# Fitting a minibinder to a bacterial HD domain

The target, a bacterial HD domain-containing protein: MATLEQAIAFAAKQHAGQVDKANAPYILHPLRVMLNVPNIEHKIIAVLHDVLEDTETSIEDLQALGFQPHIIEAIVALTKQKVSHEYKPLNGPYKTLWRVL

The starting binder, 72 residues long: SKRARELGREGGPRYIADAGYYSPEDIKEQLRYIAELARENGIDPKKILELLKDNPVFREAAEEVIKEVEAQ

The two are predicted to dock like this:
């Protein structure tokens, strides 16, 4: 089962070479968001929340690393919510997470 | 991202083709803030900074901030 440390390391690797509008290393954004949410599962989701949208990461990559299906589903839902105005907000235990992302 | 641009969204990352990141001092300032946040979350700030050291962009800055954290 993948850990928070493994999620942080993976996000740092996948975002390597990316920058934000201010030319700051992009990985600093997921790190700051992760540090502003509670509990380990929310932190894993937060630090990975942009990898499907903004890197070459696939769902299969996350599965192979050992992230649980419900964590991957949350990341997928956040990705759909960010790119679709017609997508309904997250439901279930992670519905408030989008407010801090 | 390609999808965000297609839907008119802004704010995704981009790659620097010919330019580097922030100055070394700017990077250190951001890492100090990350270290402060980690401490507030009960996470060892050195542990996070050590993970970033493997990235050449952060290595020198992370090493320096780790020394600062250890001195506190």
């Amino acid at each position: 089962m993948a850990t928070l440390e493994q999620a942080i390391a993976f996000a740092a690797k996948q975002h390597a070479g990316q920058v934000d509008k201010a030319n700051a290393p992009y990985i600093l954004h997921p790190l700051r968001v992760m540090l502003n949410v509670p509990n380990i599962e929310h932190k894993i989701i937060a630090v990975l929340h942009d990898v499907l949208e903004d890197t070459e990461t696939s769902i299969e990559d996350l599965q192979a690393l050992g992230f649980q299906p419900h964590i991957i589903e949350a990341i997928v839902a956040l990705t759909k919510q960010k790119v679709s105005h017609e997508y309904k907000p997250l439901n279930g235990p992670y519905k408030t997470l989008w407010r801090v992302l | 991202s390609k999808r965000a641009r297609e839907l008119g969204r802004e704010g995704g990352p981009r790659y620097i083709a010919d330019a580097g990141y922030y100055s070394p001092e700017d990077i250190k300032e951001q890492l100090r803030y990350i270290a402060e946040l980690a401490r507030e979350n009960g996470i060892d700030p050195k542990k996070i900074l050590e993970l970033l050291k493997d990235n050449p962009v952060f290595r020198e800055a992370a090493e320096e901030v780790i020394k600062e954290v250890e001195a506190q």

The site combines a helical face of the target, including E5, I8, L28, L31, R32 and L35, with a neighboring stretch running from G17 to P25. The binder starts with four helices. Helix 1 lies along that stretch, helices 2 and 3 cover the helical face, and helix 4 reaches target P25, I27 and L28.

All structures and effects on binding described here come from computer predictions, and none is measured. Each variant is built on the best design so far, called the parent, and compared with it. Substitutions always refer to the binder.

## Around the junction of helices 3 and 4

The F58L variant gains predicted affinity. In helix 4, the phenylalanine rests against target P25, I27 and L28, and the leucine keeps P25 and I27 while giving up L28. Nearby, binder L51 picks up target A9, and binder N55 forms a hydrogen bond to the backbone of target A12. The smaller side chain may let this part of the binder settle more closely. F58L is carried forward.

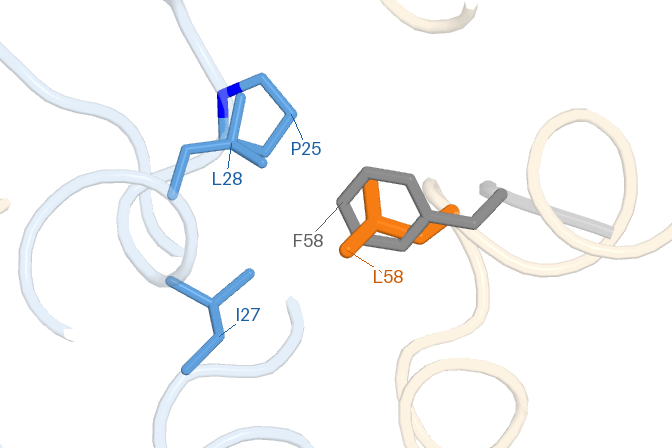
F58L beside target P25, I27 and L28, with the old side chain in gray, the new one in orange and target residues in blue. Dashes in these pictures mark polar contacts in a single prediction; the text follows the consensus of the predictions, so the two can differ.

For L52F, the prediction is a large setback. Binder L52, in helix 3, sits against target L31, and with phenylalanine there the binder has no reliable placement on the target. Both side chains are hydrophobic, so the likely problem is shape: a rigid ring may not fit where a branched leucine does. The parent keeps L52.

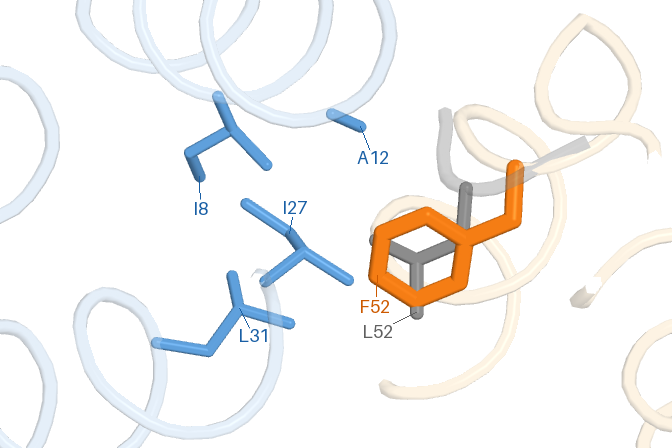
L52F with target I8, A12, I27 and L31.

Predicted engagement of the target wanes with P13L/N55Y/V57Y. In helix 1, P13 contacts target Q18, Y26 and D54, whereas leucine finds no lasting partner. In the loop after helix 3, N55 hydrogen-bonds to the backbone of target A12 and touches A12 and A16. Tyrosine bonds to the backbone of A9 instead and lies against A12 and K13. In helix 4, V57 only grazes target P25, while its replacement covers A16 and P25.

The binder shifts, with its I34 gaining target L28, its Y15 losing target Q18 and its L58 losing target I27. The new rings may find contacts at the expense of the overall fit, but no substitution can be blamed individually, and all are dropped.

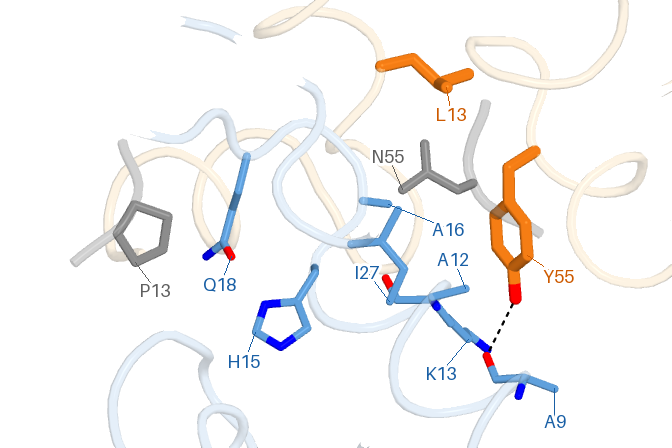
N55Y and P13L with target residues including A9, A12, K13, A16 and Q18.

When L58D is introduced, the modelled complex is about as tight as before. Aspartate gives up the leucine's contacts with target P25 and I27, but the binder shifts so that its V57 meets P25 and its L52 meets I27. Binder Y22 loses target A24, and binder K47 loses target E5. Neighbors seem able to cover for position 58, which suggests that the earlier gain came more from removing phenylalanine than from a need for leucine. With no advantage for aspartate, L58 stays.

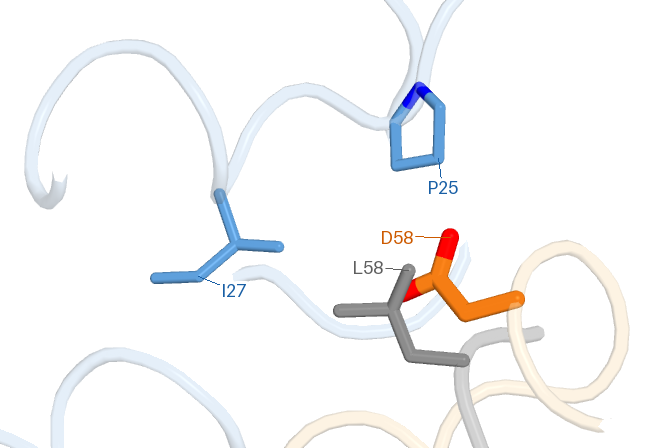
L58D with target P25 and I27.

## Helix 1 and the end of helix 3

Relative to the parent, L7Q is predicted to bind equally well. Neither leucine nor glutamine at this helix 1 position holds a contact with the target, so the added polarity has little to act on. Binder L51 loses target A9 at no evident cost. The parent is unchanged.

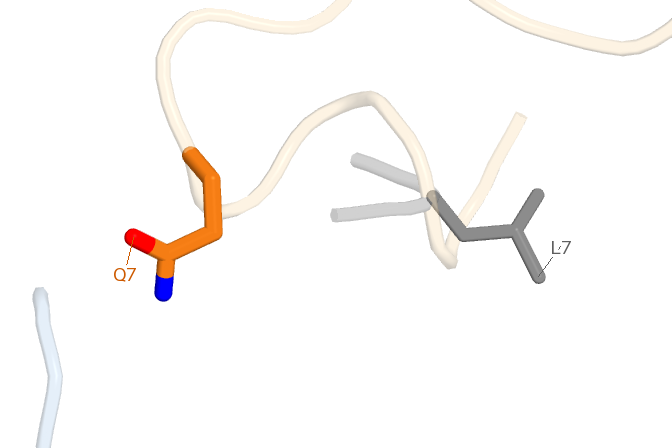
L7Q, with the parent laid onto the variant's pose and no target residue near enough to draw.

The R14A variant keeps its predicted affinity. The helix 1 arginine leans on target V19 and hydrogen-bonds to N23 and the backbone of D20. Alanine retains only the backbone-to-backbone hydrogen bond with V19, and binder L51 again loses target A9. The arginine side chain looks busy but apparently adds little, perhaps because water competes well for exposed hydrogen bonds. R14A is not adopted.

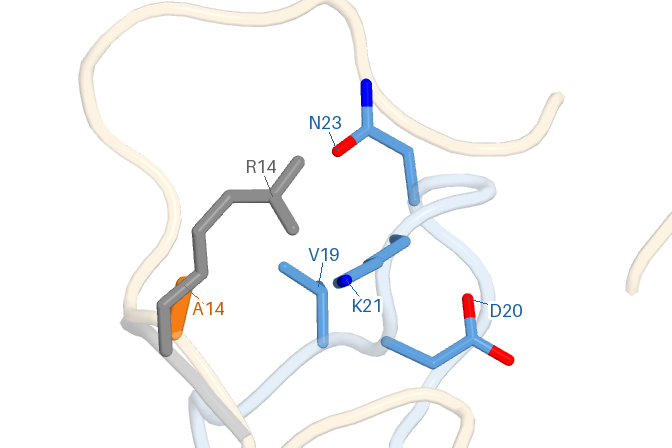
R14A with target V19, D20, K21 and N23.

D54E comes out as a large predicted improvement. In helix 3, the binder's aspartate only brushes target A9, K13 and A16, while glutamate settles against A9, A12 and K13. The charge is the same, so the likely benefit is reach: an extra methylene lets the side chain lie along the target helix. The nearby lysine may also suit an acid, though no salt bridge appears. This variant becomes the parent.

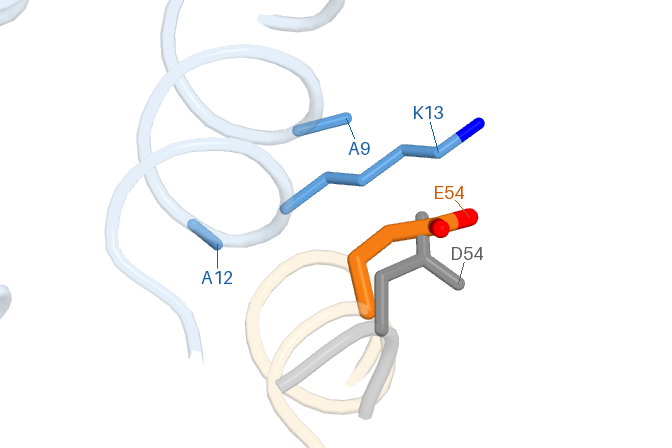
D54E with target A9, A12 and K13.

## Helix 2 and the surface from target P25 to L35

Modelled engagement of the target falls sharply with L37F. The helix 2 leucine rests on target L35, and phenylalanine touches both L35 and N36. One helical turn away, however, binder N41 loses its contact with L35 and its hydrogen bonds to the L35 backbone and target K43. The ring seems to add a contact by pushing a useful neighbor out of place, and L37 is retained.

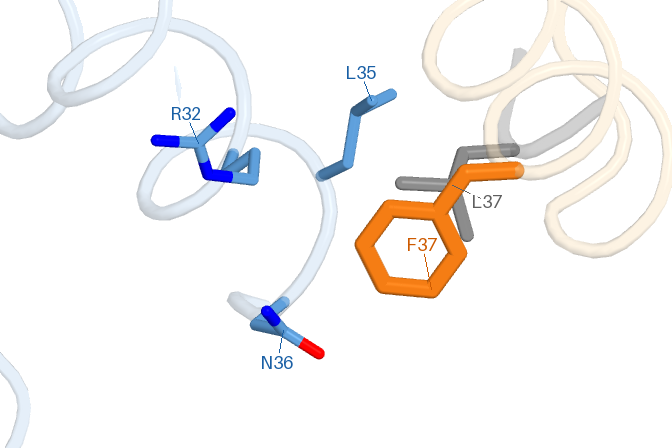
L37F with target R32, L35 and N36.

When N41W is introduced, the predicted complex is much weaker. Tryptophan preserves the asparagine's contact with target L35 and its hydrogen bond to that residue's backbone, and it spreads onto target V37 and P38. The hydrogen bond to target K43 disappears, as it did with L37F. Asparagine can both donate and accept hydrogen bonds, whereas the tryptophan ring has no comparable acceptor to offer a lysine. That loss, the added bulk or both may explain the result. N41 stays.

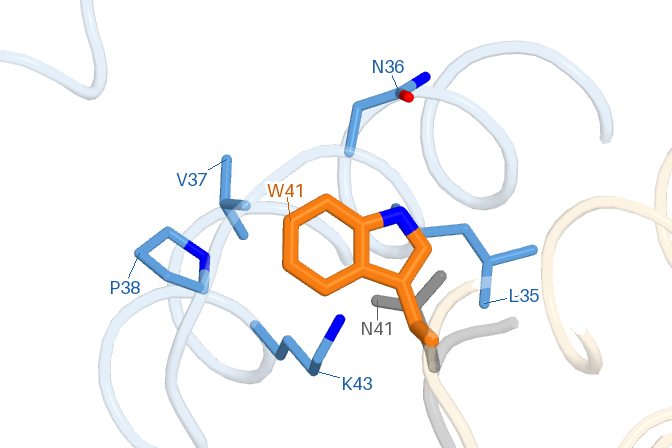
N41W with target L35, N36, V37, P38 and K43.

Compared with the parent, E10Q/I27K/L31V is expected to be a far poorer binder. Position 10, in helix 1, has no stable target contact either way. In helix 2, binder I27 rests against target P25 and binder L31 skims target L28, and neither replacement keeps its contact. Binder L58 gains target L28, while binder R5 loses salt bridges to target E53 and D54. Thinning the hydrophobic face of helix 2 is a plausible cause, but the substitutions are not tested separately. None is kept.

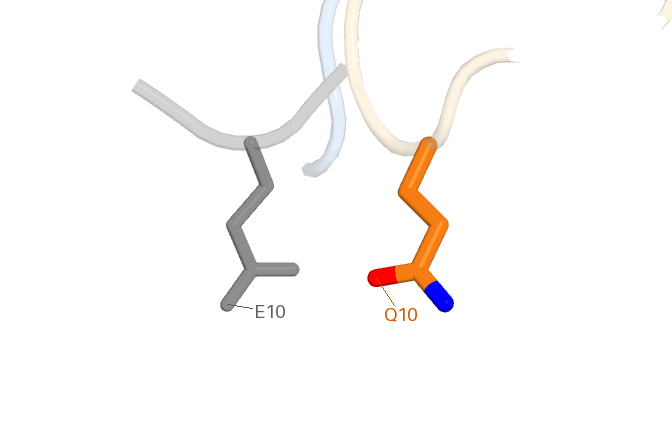
E10Q, with the parent laid onto the variant's pose and no target residue close enough to show.

## Helix 1 and the central contacts

The K2R variant holds on to its predicted affinity. Neither basic side chain at the start of helix 1 engages the target consistently. Binder R5 again loses its salt bridges to target E53 and D54, so their loss alone is unlikely to explain the previous variant's decline. The parent keeps K2.

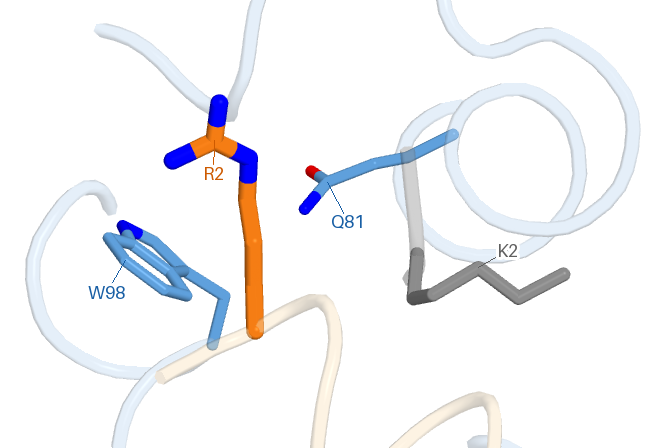
K2R, with the parent laid onto the variant's pose, near target Q81 and W98.

For I16W/L52A/N55W, the model reports a major setback. In the parent, I16 in helix 1 lies against target G17 and V19 and shares a backbone hydrogen bond with G17. Binder L52 meets target L31, and binder N55 meets target A12 and A16, with a hydrogen bond to the A12 backbone. The variant yields no trustworthy complex in which to inspect their replacements. The tryptophans could crowd the interface and the alanine could leave a hollow, but these effects cannot be separated. The set is discarded.

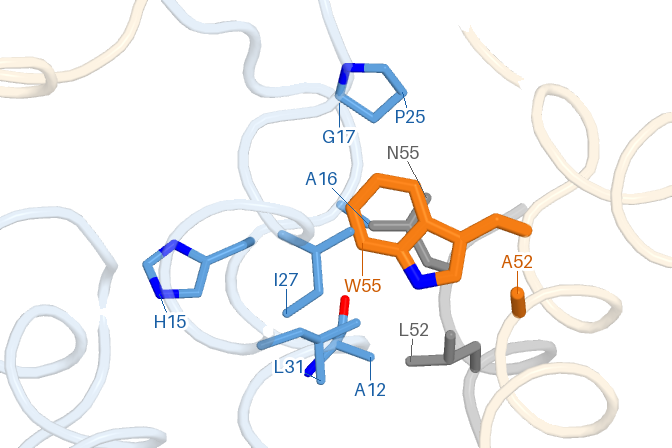
N55W and L52A with target residues including A12, A16, I27 and L31.

Predicted engagement of the target strengthens with P13A/I27L/Q30D. Alanine in helix 1 gives up the proline's contacts with target Q18, Y26 and D54. In helix 2, leucine preserves the isoleucine's contact with target P25. Aspartate at position 30 still touches target L28, and it turns the glutamine's hydrogen bond with target R32 into a salt bridge.

The pose shifts and helix 1 loosens further: binder R5 loses its salt bridge to target E53, and binder R14 lets go of target V19, backbone hydrogen bond included. The new charge pair is an appealing explanation for the gain, and alanine also suits a helix better than proline, but the credit belongs to the set. All three substitutions enter the parent.

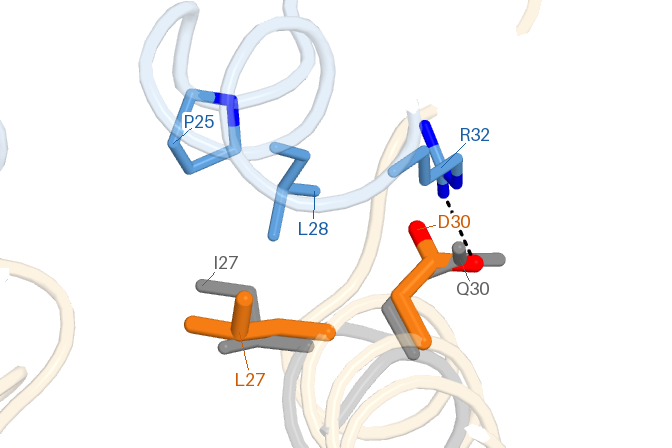
Q30D and I27L with target P25, L28 and R32.

## The periphery and the face of helix 3

With K47E, the computed complex is essentially no different. Lysine and glutamate at this helix 3 position both lie against target E5. Placing one acid beside another might seem costly, but the lysine's salt bridge to E5 in the starting design is already absent from this parent. The remaining contact appears indifferent to charge. K47 remains.

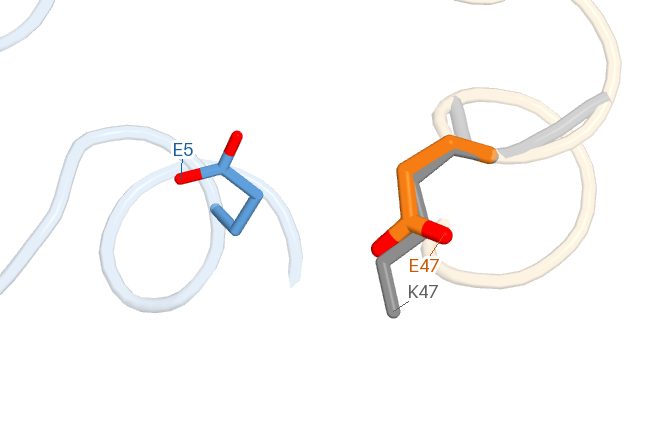
K47E with target E5.

Relative to the parent, A4S makes an equivalent binder in the prediction. Neither alanine nor serine maintains a target contact from this spot in helix 1, which fits the lack of effect from an added hydroxyl. It is not carried forward.

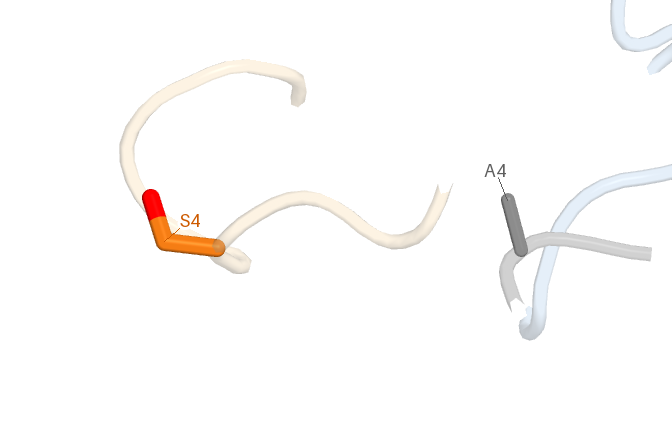
A4S, with the parent laid onto the variant's pose and no target residue within drawing range.

The S1A/Y15R/L52E variant suffers a large loss of predicted affinity. Position 1, at the binder's N-terminus, is free of lasting target contacts before and after. In helix 1, Y15 lightly touches target K21 and N23, and arginine holds neither. Glutamate at position 52 only grazes target A12 and L31, where leucine sat firmly against L31. The binder shifts, and its I34 trades target L35 for L28. A charge facing a hydrophobic surface is the leading suspect, though it is not isolated here. The parent stands.

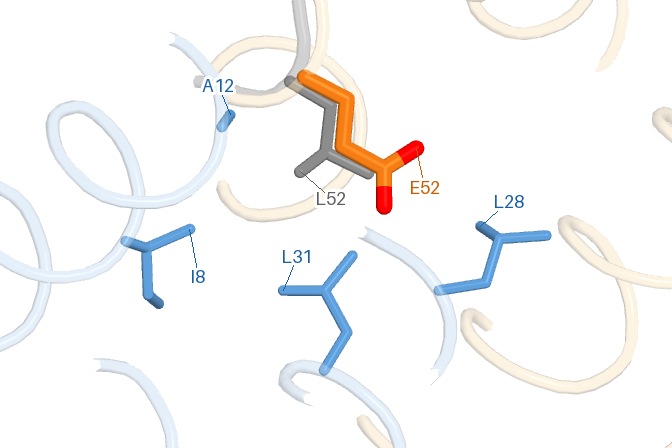
L52E with target I8, A12, L28 and L31.

The predicted verdict on Y22H/A38Y/L52N is a large setback. In the loop before helix 2, Y22 covers target N23, A24 and P25, while histidine keeps none of these contacts. In helix 2, A38 just reaches target L35, whereas tyrosine lands on target E5 and I8. Asparagine at position 52 loses target L31 and only skims L35. The binder adopts a different pose, so the new tyrosine contacts belong to a rearranged interface. Lost hydrophobic contact and added bulk could both contribute, and the set is not kept.

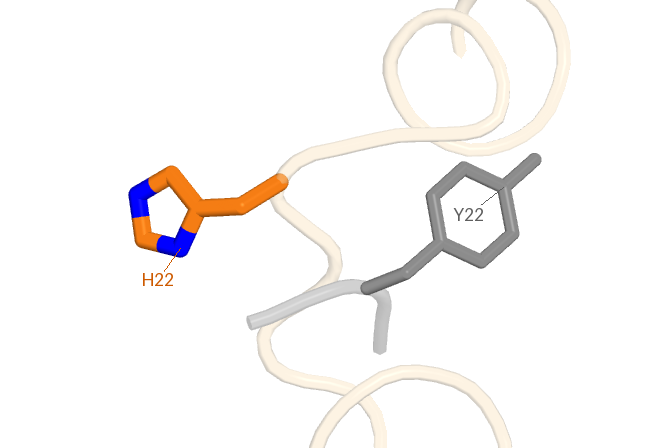
Y22H, with the parent laid onto the variant's pose and no target residue near enough to display.

## What this target wants

The best design carries P13A/I27L/Q30D/D54E/F58L. It is predicted to bind far better than the starting design, and its interface is modelled with confidence.

The final binder: SKRARELGREGGARYIADAGYYSPEDLKEDLRYIAELARENGIDPKKILELLKENPVLREAAEEVIKEVEAQ

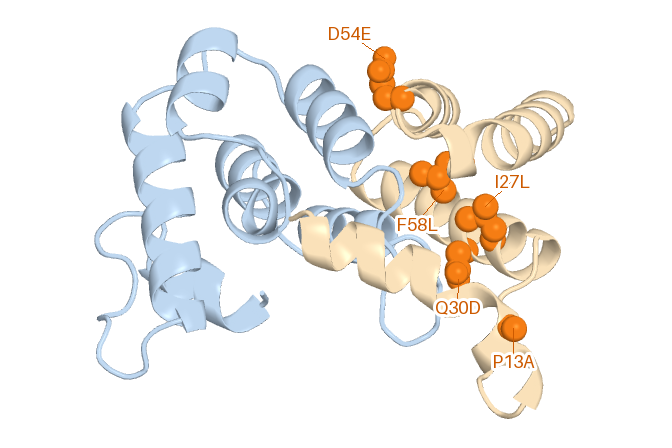
The whole final complex, with the target in pale blue, the binder in pale orange and the side chains that differ from the start as orange spheres.

The predictions favor an interface carried mainly by helices 2 and 3, with medium-sized aliphatic side chains on the target's hydrophobic face. Binder I34 and L37 meet target L35, binder I48 and L51 meet target I8, and binder L52 meets target L31. Every variant that replaces L52 fares much worse, although only phenylalanine is tested alone. Target P25 is covered by the binder's Y22 ring and its leucines at 27 and 58. At 58, leucine is preferred to phenylalanine, and even aspartate is tolerated.

Around that core, the predictions favor polar side chains of the right length. Binder E54 reaches target A9 and K13 and gives the clearest gain from a single substitution. Binder N41 hydrogen-bonds to target K43 and the L35 backbone. Binder N55 bonds to the backbone of target A12, and binder D30 pairs with target R32, though neither position is tested alone.

Helix 1 seems to matter less, since single substitutions at 2, 4, 7 and 14 are neutral, as is reversing the charge at 47 in helix 3. The changes to avoid are large aromatics at 37, 41 and 52 and, on the weaker evidence of combined substitutions, aromatics at 55 or small, polar or charged residues at 52. On this target, the predictions favor a close fit over added bulk, even when the bulkier side chain touches more of the surface.